Student: The target is a YwqK family antitoxin from a Marinimicrobia bacterium, possibly just one domain of it.

Target sequence: MTQKNFNLKKLTKPILVLTTLAFILGLNRSEKKIIDIDDPGLVYQTGKLIYEGEMFTGVVTAYYEETSSTVRSRVIYSNGRRHGLSKTWYRNGELETIRRYEHGKKSGVHYGWWPNRERKFEYPFRNSRYHGLVREWHKNGQLFIRKNYNHGLESGHQESWMINSDLRYKYQAIDGKQYGYIGTKTCIRPQ

The starting binder is this nanobody: QVQLQESGGGLVQAGGSLRLSCAASGRTEFVKYEGWFRQAPGKEREFVAAVRLSNNETYNADSVKGRFTISRDNAKNTVSLQMNSLKPEDTAVYYCAARRVFRGDGLIEVYWGQGTQVTVSS

Folding the sequences together gives this model.
Amino acid sequence: MTQKNFNLKKLTKPILVLTTLAFILGLNRSEKKIIDIDDPGLVYQTGKLIYEGEMFTGVVTAYYEETSSTVRSRVIYSNGRRHGLSKTWYRNGELETIRRYEHGKKSGVHYGWWPNRERKFEYPFRNSRYHGLVREWHKNGQLFIRKNYNHGLESGHQESWMINSDLRYKYQAIDGKQYGYIGTKTCIRPQ
Amino acid sequence: QVQLQESGGGLVQAGGSLRLSCAASGRTEFVKYEGWFRQAPGKEREFVAAVRLSNNETYNADSVKGRFTISRDNAKNTVSLQMNSLKPEDTAVYYCAARRVFRGDGLIEVYWGQGTQVTVSS
């Protein structure tokens, strides 16, 4: 691309320069189809999102109201299955969740926040099962749950606390058996 | 939770007409769209027509625009598809659909009828 295709004064503007540089470097991504979740042509069939008779690839956006520009969620699909990031926001525009999918299965670490921006959860997934360190926090930012999972099963140290930081339980899970202070157990709710 | 029962399919000559009907029952208060999809052998289901229940707006796929008319009888809780000027390409199993849209994580829930065969002979 040459400078003679653009107004020289406007070529010094950061926005125009960044756009042009992205094209030159090949960083421009293929255009993605963006569809409102309310589009009547969207349908699930056998676990796949179909649009215009084909498995959908692109972005589905949901809004809080039918006539609002206030985004509720943005979900990425590839070949009819969730693939990539899925984000949700509170009504005030604060980030609520970031989730990741690969070929329709939960993968990577999923994040959630309270409305006050404090961390709410971190859920590591592999193939839609917990794998690694699961954490949840109380609204005040103190830890609620710290649990270890191996492919969907509790494995290793498991701890939980009241909102006042009093211990709820502390045990070790080995081969499906629990050793330690079991107290009041709390199931981890997938998000 | 939503049950859908189709009627009106059959064999018809090209250029002819058919009227499909679909009766909905069960927990229908959260349904946003009712409509029709079709599936020809070897193809995915494709959108044909829908009506938005809140305001009775109708939507048609380009392939059937001007030939098919969707309508809804709110008192009978039925949706109908009037199919005129039928072509052999319209041959498919036609499915009634009721669609809910869940906010939050972007879920779409669809209830399907069992389908009714429409065959258009040349």
């Amino acid at each position: 691309m040459t400078q003679k295709n653009f107004n020289l004064k406007k070529l010094t503007k950061p926005i125009l320069v960044l756009t042009t540089l992205a094209f030159i470097l090949g960083l421009n991504r293929s255009e993605k189809k963006i569809i409102d979740i309310d589009d009547p042509g969207l349908v699930y069939q056998t676990g796949k999102l179909i649009y215009e008779g084909e498995m959908f690839t692109g972005v589905v956006t949901a809004y809080y109201e039918e006539t609002s520009s206030t985004v509720r969620s943005r979900v990425i699909y590839s070949n009819g299955r969730r693939h990539g990031l899925s984000k949700t926001w509170y009504r005030n525009g604060e980030l609520e969740t970031i989730r990741r999918y690969e070929h329709g299965k939960k993968s990577g670490v999923h994040y959630g926040w309270w409305p006050n921006r404090e961390r709410k959860f971190e859920y590591p997934f592999r193939n839609s099962r917990y794998h690694g360190l699961v954490r949840e926090w109380h609204k005040n930012g103190q830890l609620f749950i710290r649990k270890n999972y191996n492919h969907g099963l509790e494995s290793g140290h498991q701890e939980s606390w009241m909102i006042n930081s009093d211990l709820r339980y502390k045990y070790q899970a080995i081969d499906g058996k629990q050793y330690g202070y079991i107290g009041t157990k709390t199931c981890i709710r997938p998000q | 939770q939503v049950q859908l029962q189709e009627s009106g399919g059959g064999l018809v000559q090209a250029g002819g007409s058919l009227r499909l009907s679909c009766a909905a029952s069960g927990r229908t208060e959260f349904v946003k769209y009712e409509g029709w999809f079709r599936q020809a052998p070897g193809k995915e289901r494709e959108f044909v027509a829908a009506v938005r229940l809140s305001n009775n707006e109708t939507y048609n796929a380009d392939s059937v625009k001007g030939r098919f008319t969707i309508s809804r009888d709110n008192a009978k809780n039925t949706v109908s598809l009037q199919m005129n000027s039928l072509k052999p390409e319209d041959t498919a199993v036609y499915y009634c659909a009721a669609r809910r849209v869940f906010r939050g994580d972007g879920l779409i829930e669809v209830y399907w009828g069992q389908g009714t065969q429409v065959t258009v002979s040349s």

Where does it sit?

Tutor: On target strands and loops that mix acidic residues, such as Asp38 and Glu66, with nonpolar ones, such as Ile37 and Pro40. Numbering runs sequentially along each chain, not by an antibody scheme. All structures and binding outcomes here are computed, with no experiment behind them.

Student: Does mutating Tyr59 to Phe and Arg99 to Trp make the nanobody a weaker binder?

Tutor: Yes, it is predicted to be weaker, so the starting design remains the current lead. Tyr59 in CDR2 rests on target Pro40, while Arg99 in CDR3 hydrogen-bonds to the target backbone at Ile37, Asp38 and Asp39. The variant has no reliable placement. Trp may be unable to replace those bonds, though either mutation could be responsible.

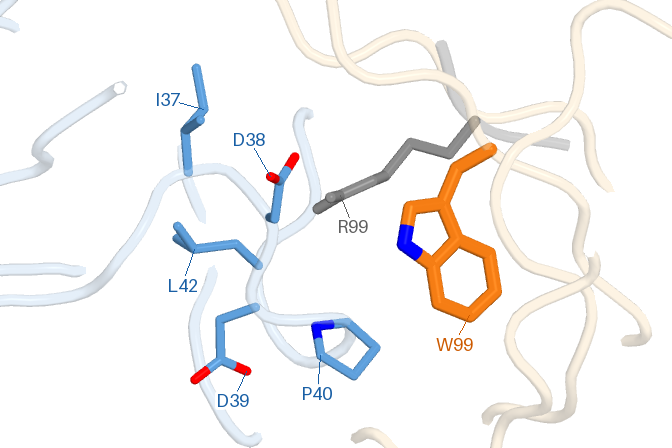
Arg99 to Trp near target Ile37, Asp38 and Asp39, with the old side chain gray, the new one orange and target residues blue. In every panel, a dashed line is a polar contact in that particular model; the description keeps to bonds found in a majority of the models.

Student: Do Val101 to Ser and Asp105 to Glu undermine what the current lead does well?

Tutor: No, the prediction is that they build on it, and both are kept. In CDR3, position 101 has no lasting contact either way, and 105 goes from grazing target Val75 and Arg82 to grazing Arg82 and Thr88. Binder Phe102 gains packing on target Ala62, but the contacts hardly explain the improvement.

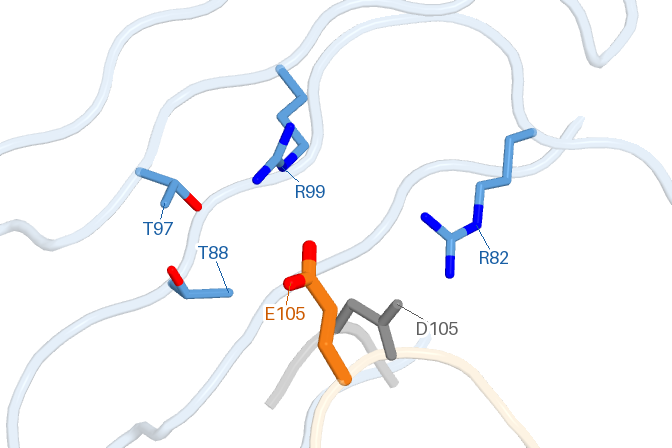
Asp105 to Glu near target Arg82 and Thr88.

Student: Predict the consequence of Arg99 to Lys for target engagement.

Tutor: Probably stronger engagement, and this becomes the current lead. By now Arg99 bonds to the target backbone at Ile37, Asp39 and Leu42, and Lys keeps all three partners. Its compact charged tip may fit among the carbonyls better.

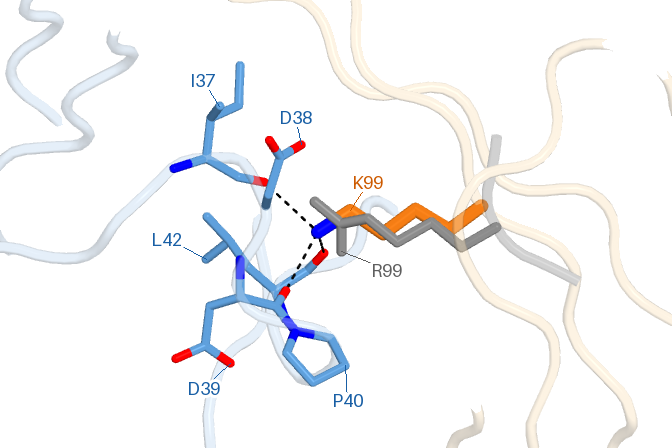
Arg99 to Lys beside target Ile37, Asp39 and Leu42.

Student: How would you describe the impact of Ala50 to Lys with Arg103 to Gln?

Tutor: Strongly negative, most likely, so both are dropped. Ala50 in CDR2 just brushes target Pro40. Arg103 in CDR3 forms a salt bridge with target Asp38 and bonds to Tyr63's backbone. The variant finds no dependable pose. Lys might crowd the interface, and Gln cannot form a salt bridge, but their effects are inseparable here.

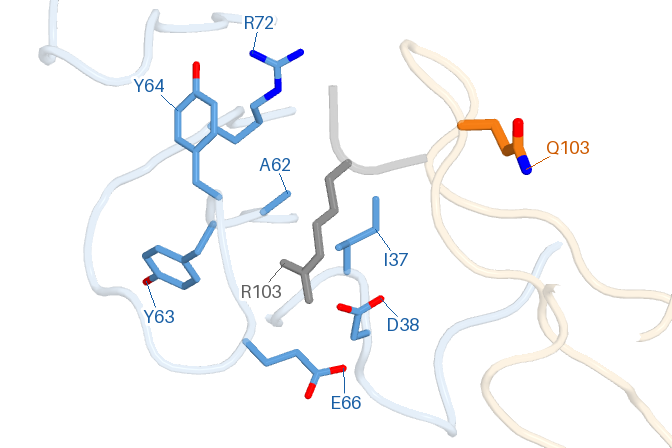
Arg103 to Gln, laid onto the earlier pose, near target Asp38 and Tyr63.

Student: How would binding shift with Arg52 to Gln and Arg103 to Tyr?

Tutor: It would probably not shift, and the current lead stays. In CDR2, Gln52 gives up Arg's salt bridge to target Glu66. Tyr103 loses the bridge to target Asp38, but keeps the Tyr63 backbone bond and lies against Ile37, Asp38, Tyr63, Glu65 and Glu66. That broad packing may offset the lost charges.

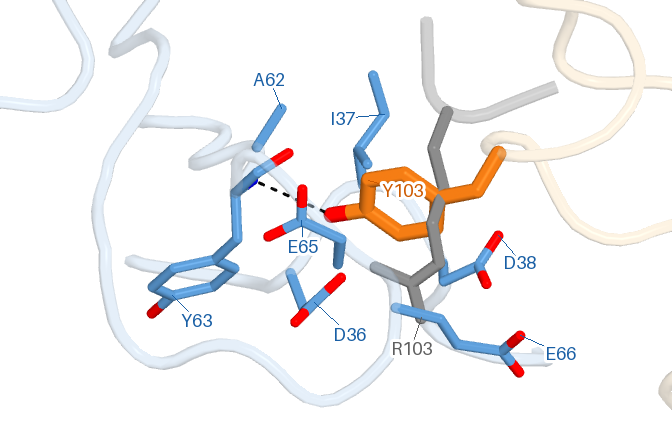
Arg103 to Tyr, with the old binder laid onto the new pose, near target Ile37, Asp38, Tyr63 and Glu66.

Student: Do Tyr33 to Val and Arg52 to His weaken binding?

Tutor: Yes, greatly in the prediction, so neither is kept. In CDR1, Val33 retains Tyr's packing on target Pro40 but loses its contacts with Asp38, including a hydrogen bond to the backbone. His52 touches target Asp38 and Glu66 without a salt bridge. Since the previous variant tolerates losing that bridge, I suspect the missing bond at 33, without proof.

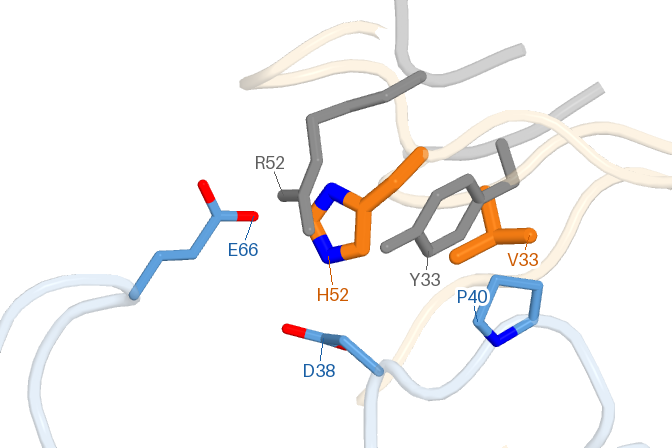
Tyr33 to Val and Arg52 to His near target Asp38, Pro40 and Glu66.

Student: Do Lys32 to Tyr and Ser54 to Phe undermine the current lead?

Tutor: Yes, they are predicted to undermine it severely and are discarded. Lys32 in CDR1 forms salt bridges with target Asp38 and Glu66, whereas Tyr only packs on the first and hydrogen-bonds to the second. Position 54 in CDR2 makes no consistent contact as Ser or Phe. A bulky ring may suit this acidic pair poorly, though Phe54 could contribute too.

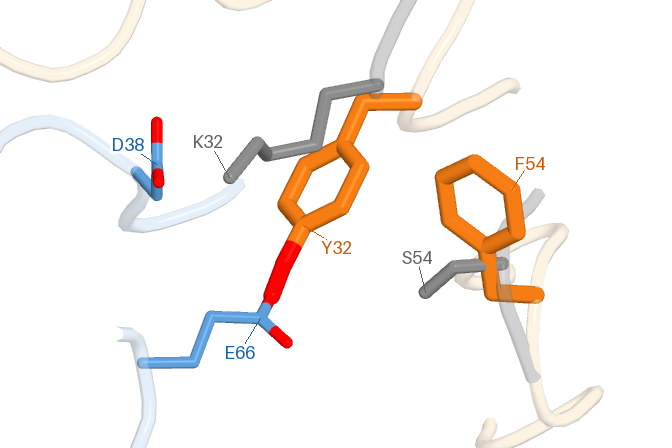
Lys32 to Tyr and Ser54 to Phe, with target Asp38 and Glu66.

Student: What do you predict for Lys32 to Ile alone?

Tutor: Probably weaker engagement, so Lys stays. Ile loses both salt bridges and scarcely reaches target Asp38. A hydrocarbon side chain offers carboxylates no polar partner, which plausibly explains the decline.

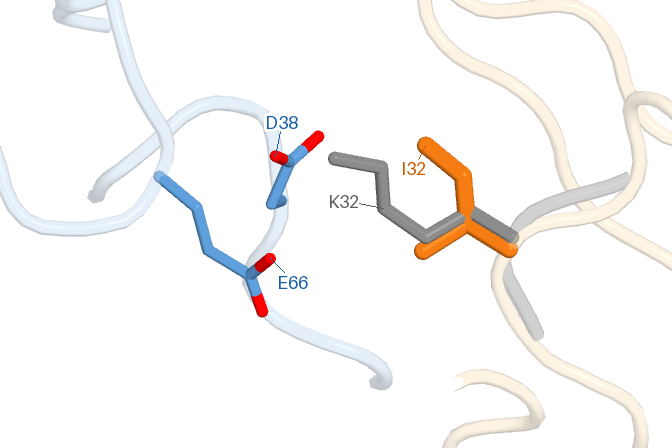
Lys32 to Ile near target Asp38 and Glu66.

Student: And the impact of Lys32 to Thr with Tyr33 to Asn?

Tutor: Positive, most likely, and both enter the current lead. Thr32 replaces the salt bridges with a hydrogen bond to target Asp38. Asn33 sheds Tyr's packing but keeps the bond to Asp38's backbone. The pose shifts, bringing the binder's framework Phe47 onto target Val43 and its Ala50 onto Pro40. Smaller polar residues may let the surfaces settle together better, though neither earns the credit alone.

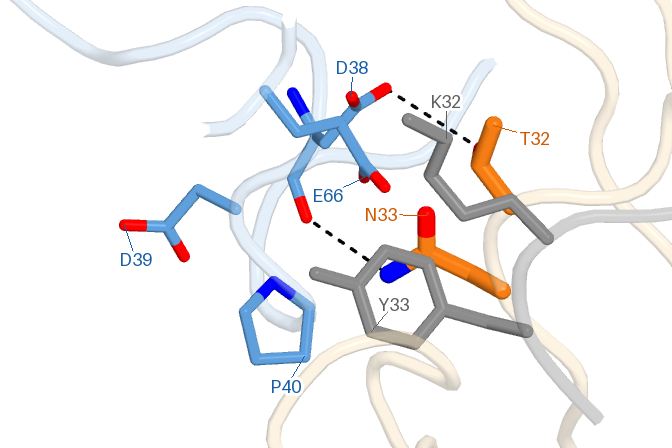
Lys32 to Thr and Tyr33 to Asn near target Asp38, Pro40 and Glu66.

Student: How would binding shift with Tyr59 to Leu and Lys99 to Glu?

Tutor: It would likely weaken sharply, so both are rejected. Tyr59 covers target Pro40, Gly41 and Glu52, and Lys99 holds its backbone bonds, but the variant has no credible pose. Glu cannot donate hydrogen bonds to carbonyls and brings negative charge to an acidic loop. Losing the ring at 59 may also matter.

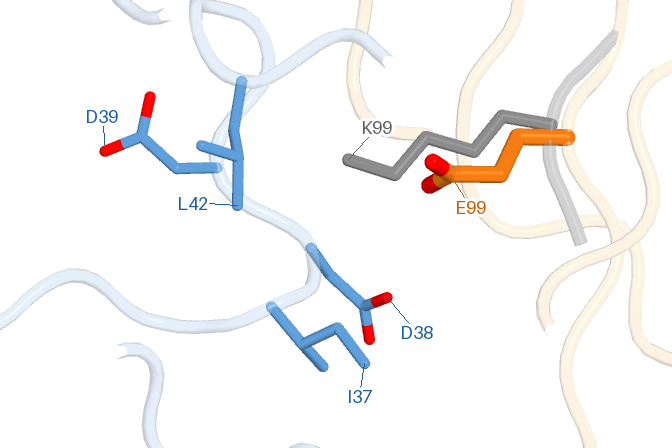
Lys99 to Glu, laid onto the earlier pose, beside target Ile37, Asp39 and Leu42.

Student: Do Phe102 to Leu and Gly104 to Asp make a weaker binder?

Tutor: No, a stronger one by prediction, and both are carried forward. In CDR3, position 102 only skims target Ile37 either way. Gly104 makes little contact, whereas Asp forms a salt bridge with target Arg72. Nearby, binder Gly106 gains a backbone bond to target Tyr77, and Ile108 meets Leu49, although backbone bonds to target Arg82 are lost. The new charge pair is a plausible cause, but it isn't tested separately.

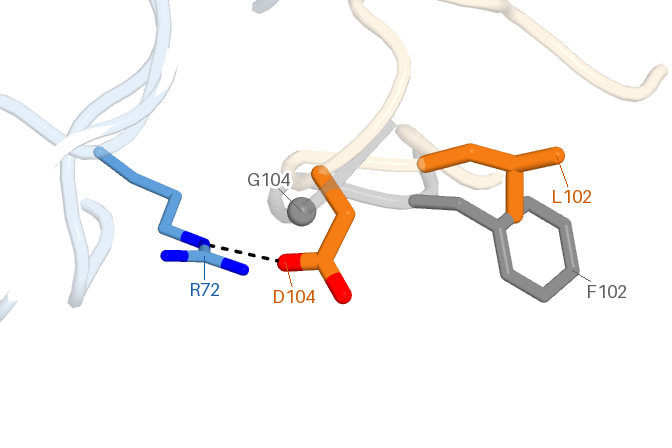
Gly104 to Asp and Phe102 to Leu, with target Arg72.

Student: Do Thr32 to Arg and Arg103 to Tyr undermine this current lead?

Tutor: Yes, in the model they do, so it stands. Arg32 touches target Asp38 without Thr's hydrogen bond. Tyr103 swaps the salt bridge to target Asp38 for a hydrogen bond and packs on Ile37 and Arg72, but loses the Tyr63 backbone bond. This pair alone cannot show which change costs more.

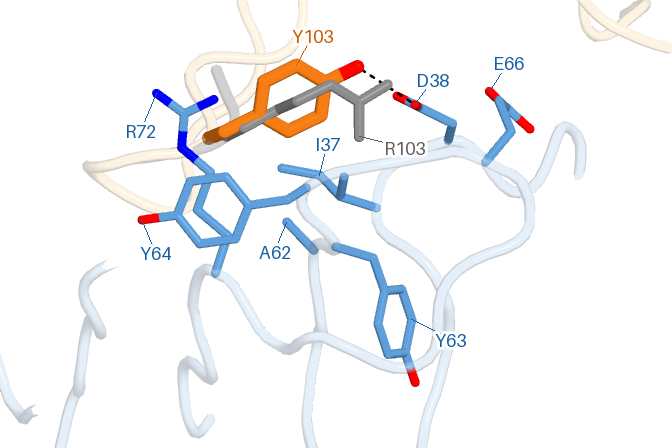
Arg103 to Tyr near target Ile37, Asp38, Ala62 and Arg72.

Student: Then predict the consequence of Thr32 to Arg by itself.

Tutor: Probably weaker engagement, so Thr stays. Arg gains a salt bridge to target Glu66 but loses the Asp38 hydrogen bond, and binder Ile108 leaves target Leu49. In this pose, a short polar group seems more useful than a long charged one.

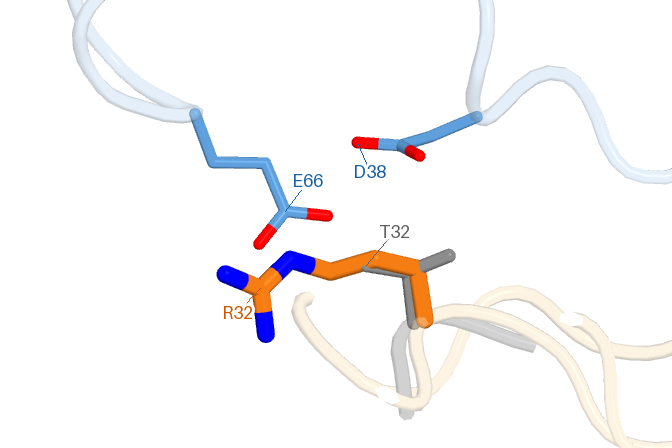
Thr32 to Arg near target Asp38 and Glu66.

Student: What is the impact of Thr32 to Arg with Glu34 to Thr?

Tutor: Negative, most likely, and neither is adopted. Arg32 lies against target Asp38 and Glu66, again without the hydrogen bond. Position 34 in CDR1 has no stable target contact before or after, and changing it brings no rescue.

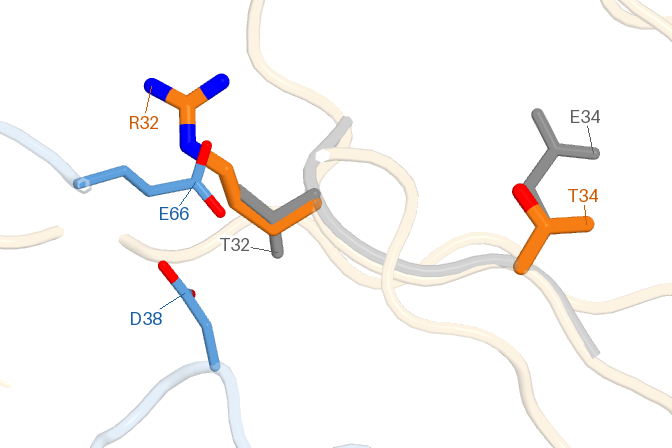
Thr32 to Arg and Glu34 to Thr, with target Asp38 and Glu66.

Student: How would binding shift with Leu102 to Phe and Arg103 to Tyr?

Tutor: It would probably not shift, leaving the current lead in place. Phe102, like Leu, barely reaches target Ile37. Tyr103 again trades the salt bridge for a hydrogen bond to target Asp38 and wider packing. Tyr therefore looks tolerable, which points to Arg32 as the liability when those two are combined.

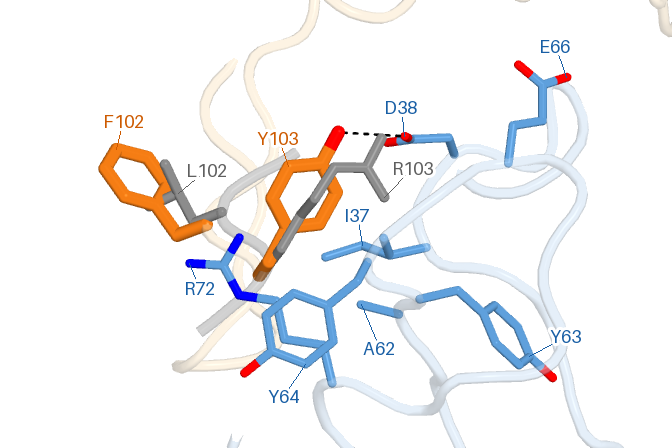
Arg103 to Tyr and Leu102 to Phe near target Ile37, Asp38, Ala62 and Arg72.

Student: Do Tyr59 to Lys and Leu107 to Ile make a weaker binder?

Tutor: Yes, much weaker in the prediction, so both are dropped. Lys59 gains salt bridges to target Asp39 and Glu52 but leaves Gly41. In CDR3, Ile107 loosens Leu's packing on target Arg82. Elsewhere, binder Thr32 loses its bond to target Asp38, and Phe47 leaves Val43. The new charge pairs apparently cannot repay those losses.

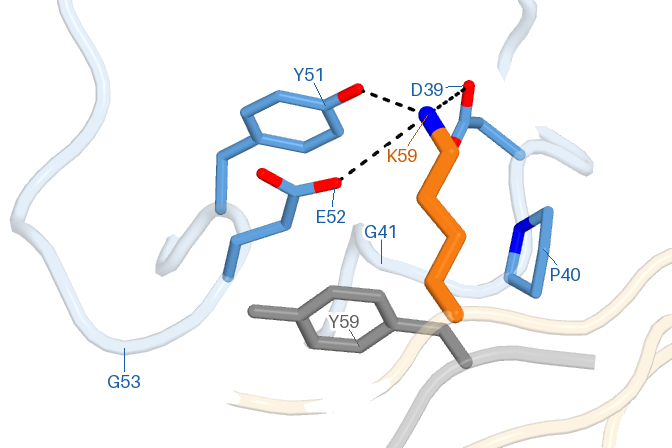
Tyr59 to Lys near target Asp39, Pro40, Gly41 and Glu52.

Student: Which design is best overall?

Tutor: The one combining Thr32, Asn33, Lys99, Ser101, Leu102, Asp104 and Glu105. It is predicted to bind far better than the start, with a confidently modelled interface.

Final sequence: QVQLQESGGGLVQAGGSLRLSCAASGRTEFVTNEGWFRQAPGKEREFVAAVRLSNNETYNADSVKGRFTISRDNAKNTVSLQMNSLKPEDTAVYYCAAKRSLRDEGLIEVYWGQGTQVTVSS

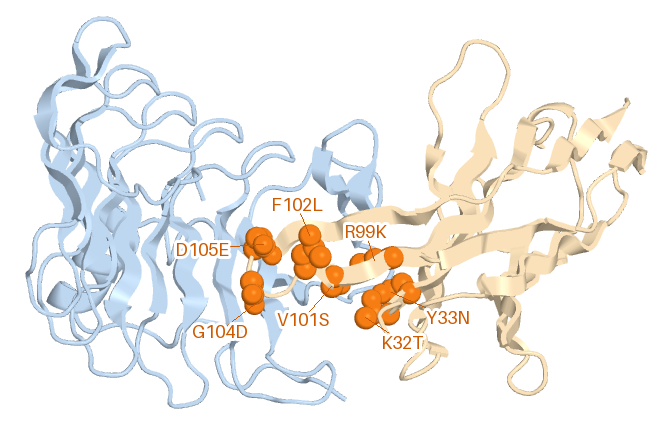
The final complex, with the target pale blue, the binder pale orange and side chains that differ from the start as orange spheres.

Student: So what does this target want from a binder?

Tutor: The predictions favor hydrogen-bond donors around the target loop from Ile37 to Leu42: Lys99 for its backbone, with small polar Thr32, Asn33 and Ser101 at Asp38. Binder Arg52 and Arg103 pair with target acids, though a variant with Gln52 and Tyr103 keeps pace. An acid at binder 104 complements target Arg72. For packing, the favored design places Tyr59 and Ala50 on target Pro40, Phe47 on Val43, Leu107 on Arg82, and Ile108 against Ile37, Leu42, Tyr44 and Leu49.

The predictions disfavor Ile or Arg at binder 32. With less certainty, because these mutations come in pairs, they also disfavor Tyr at 32, Val at 33, Lys at 50, Trp or Glu at 99, and replacing Tyr59. An extra salt bridge is no guarantee of better predicted binding when existing hydrogen bonds and packing are lost.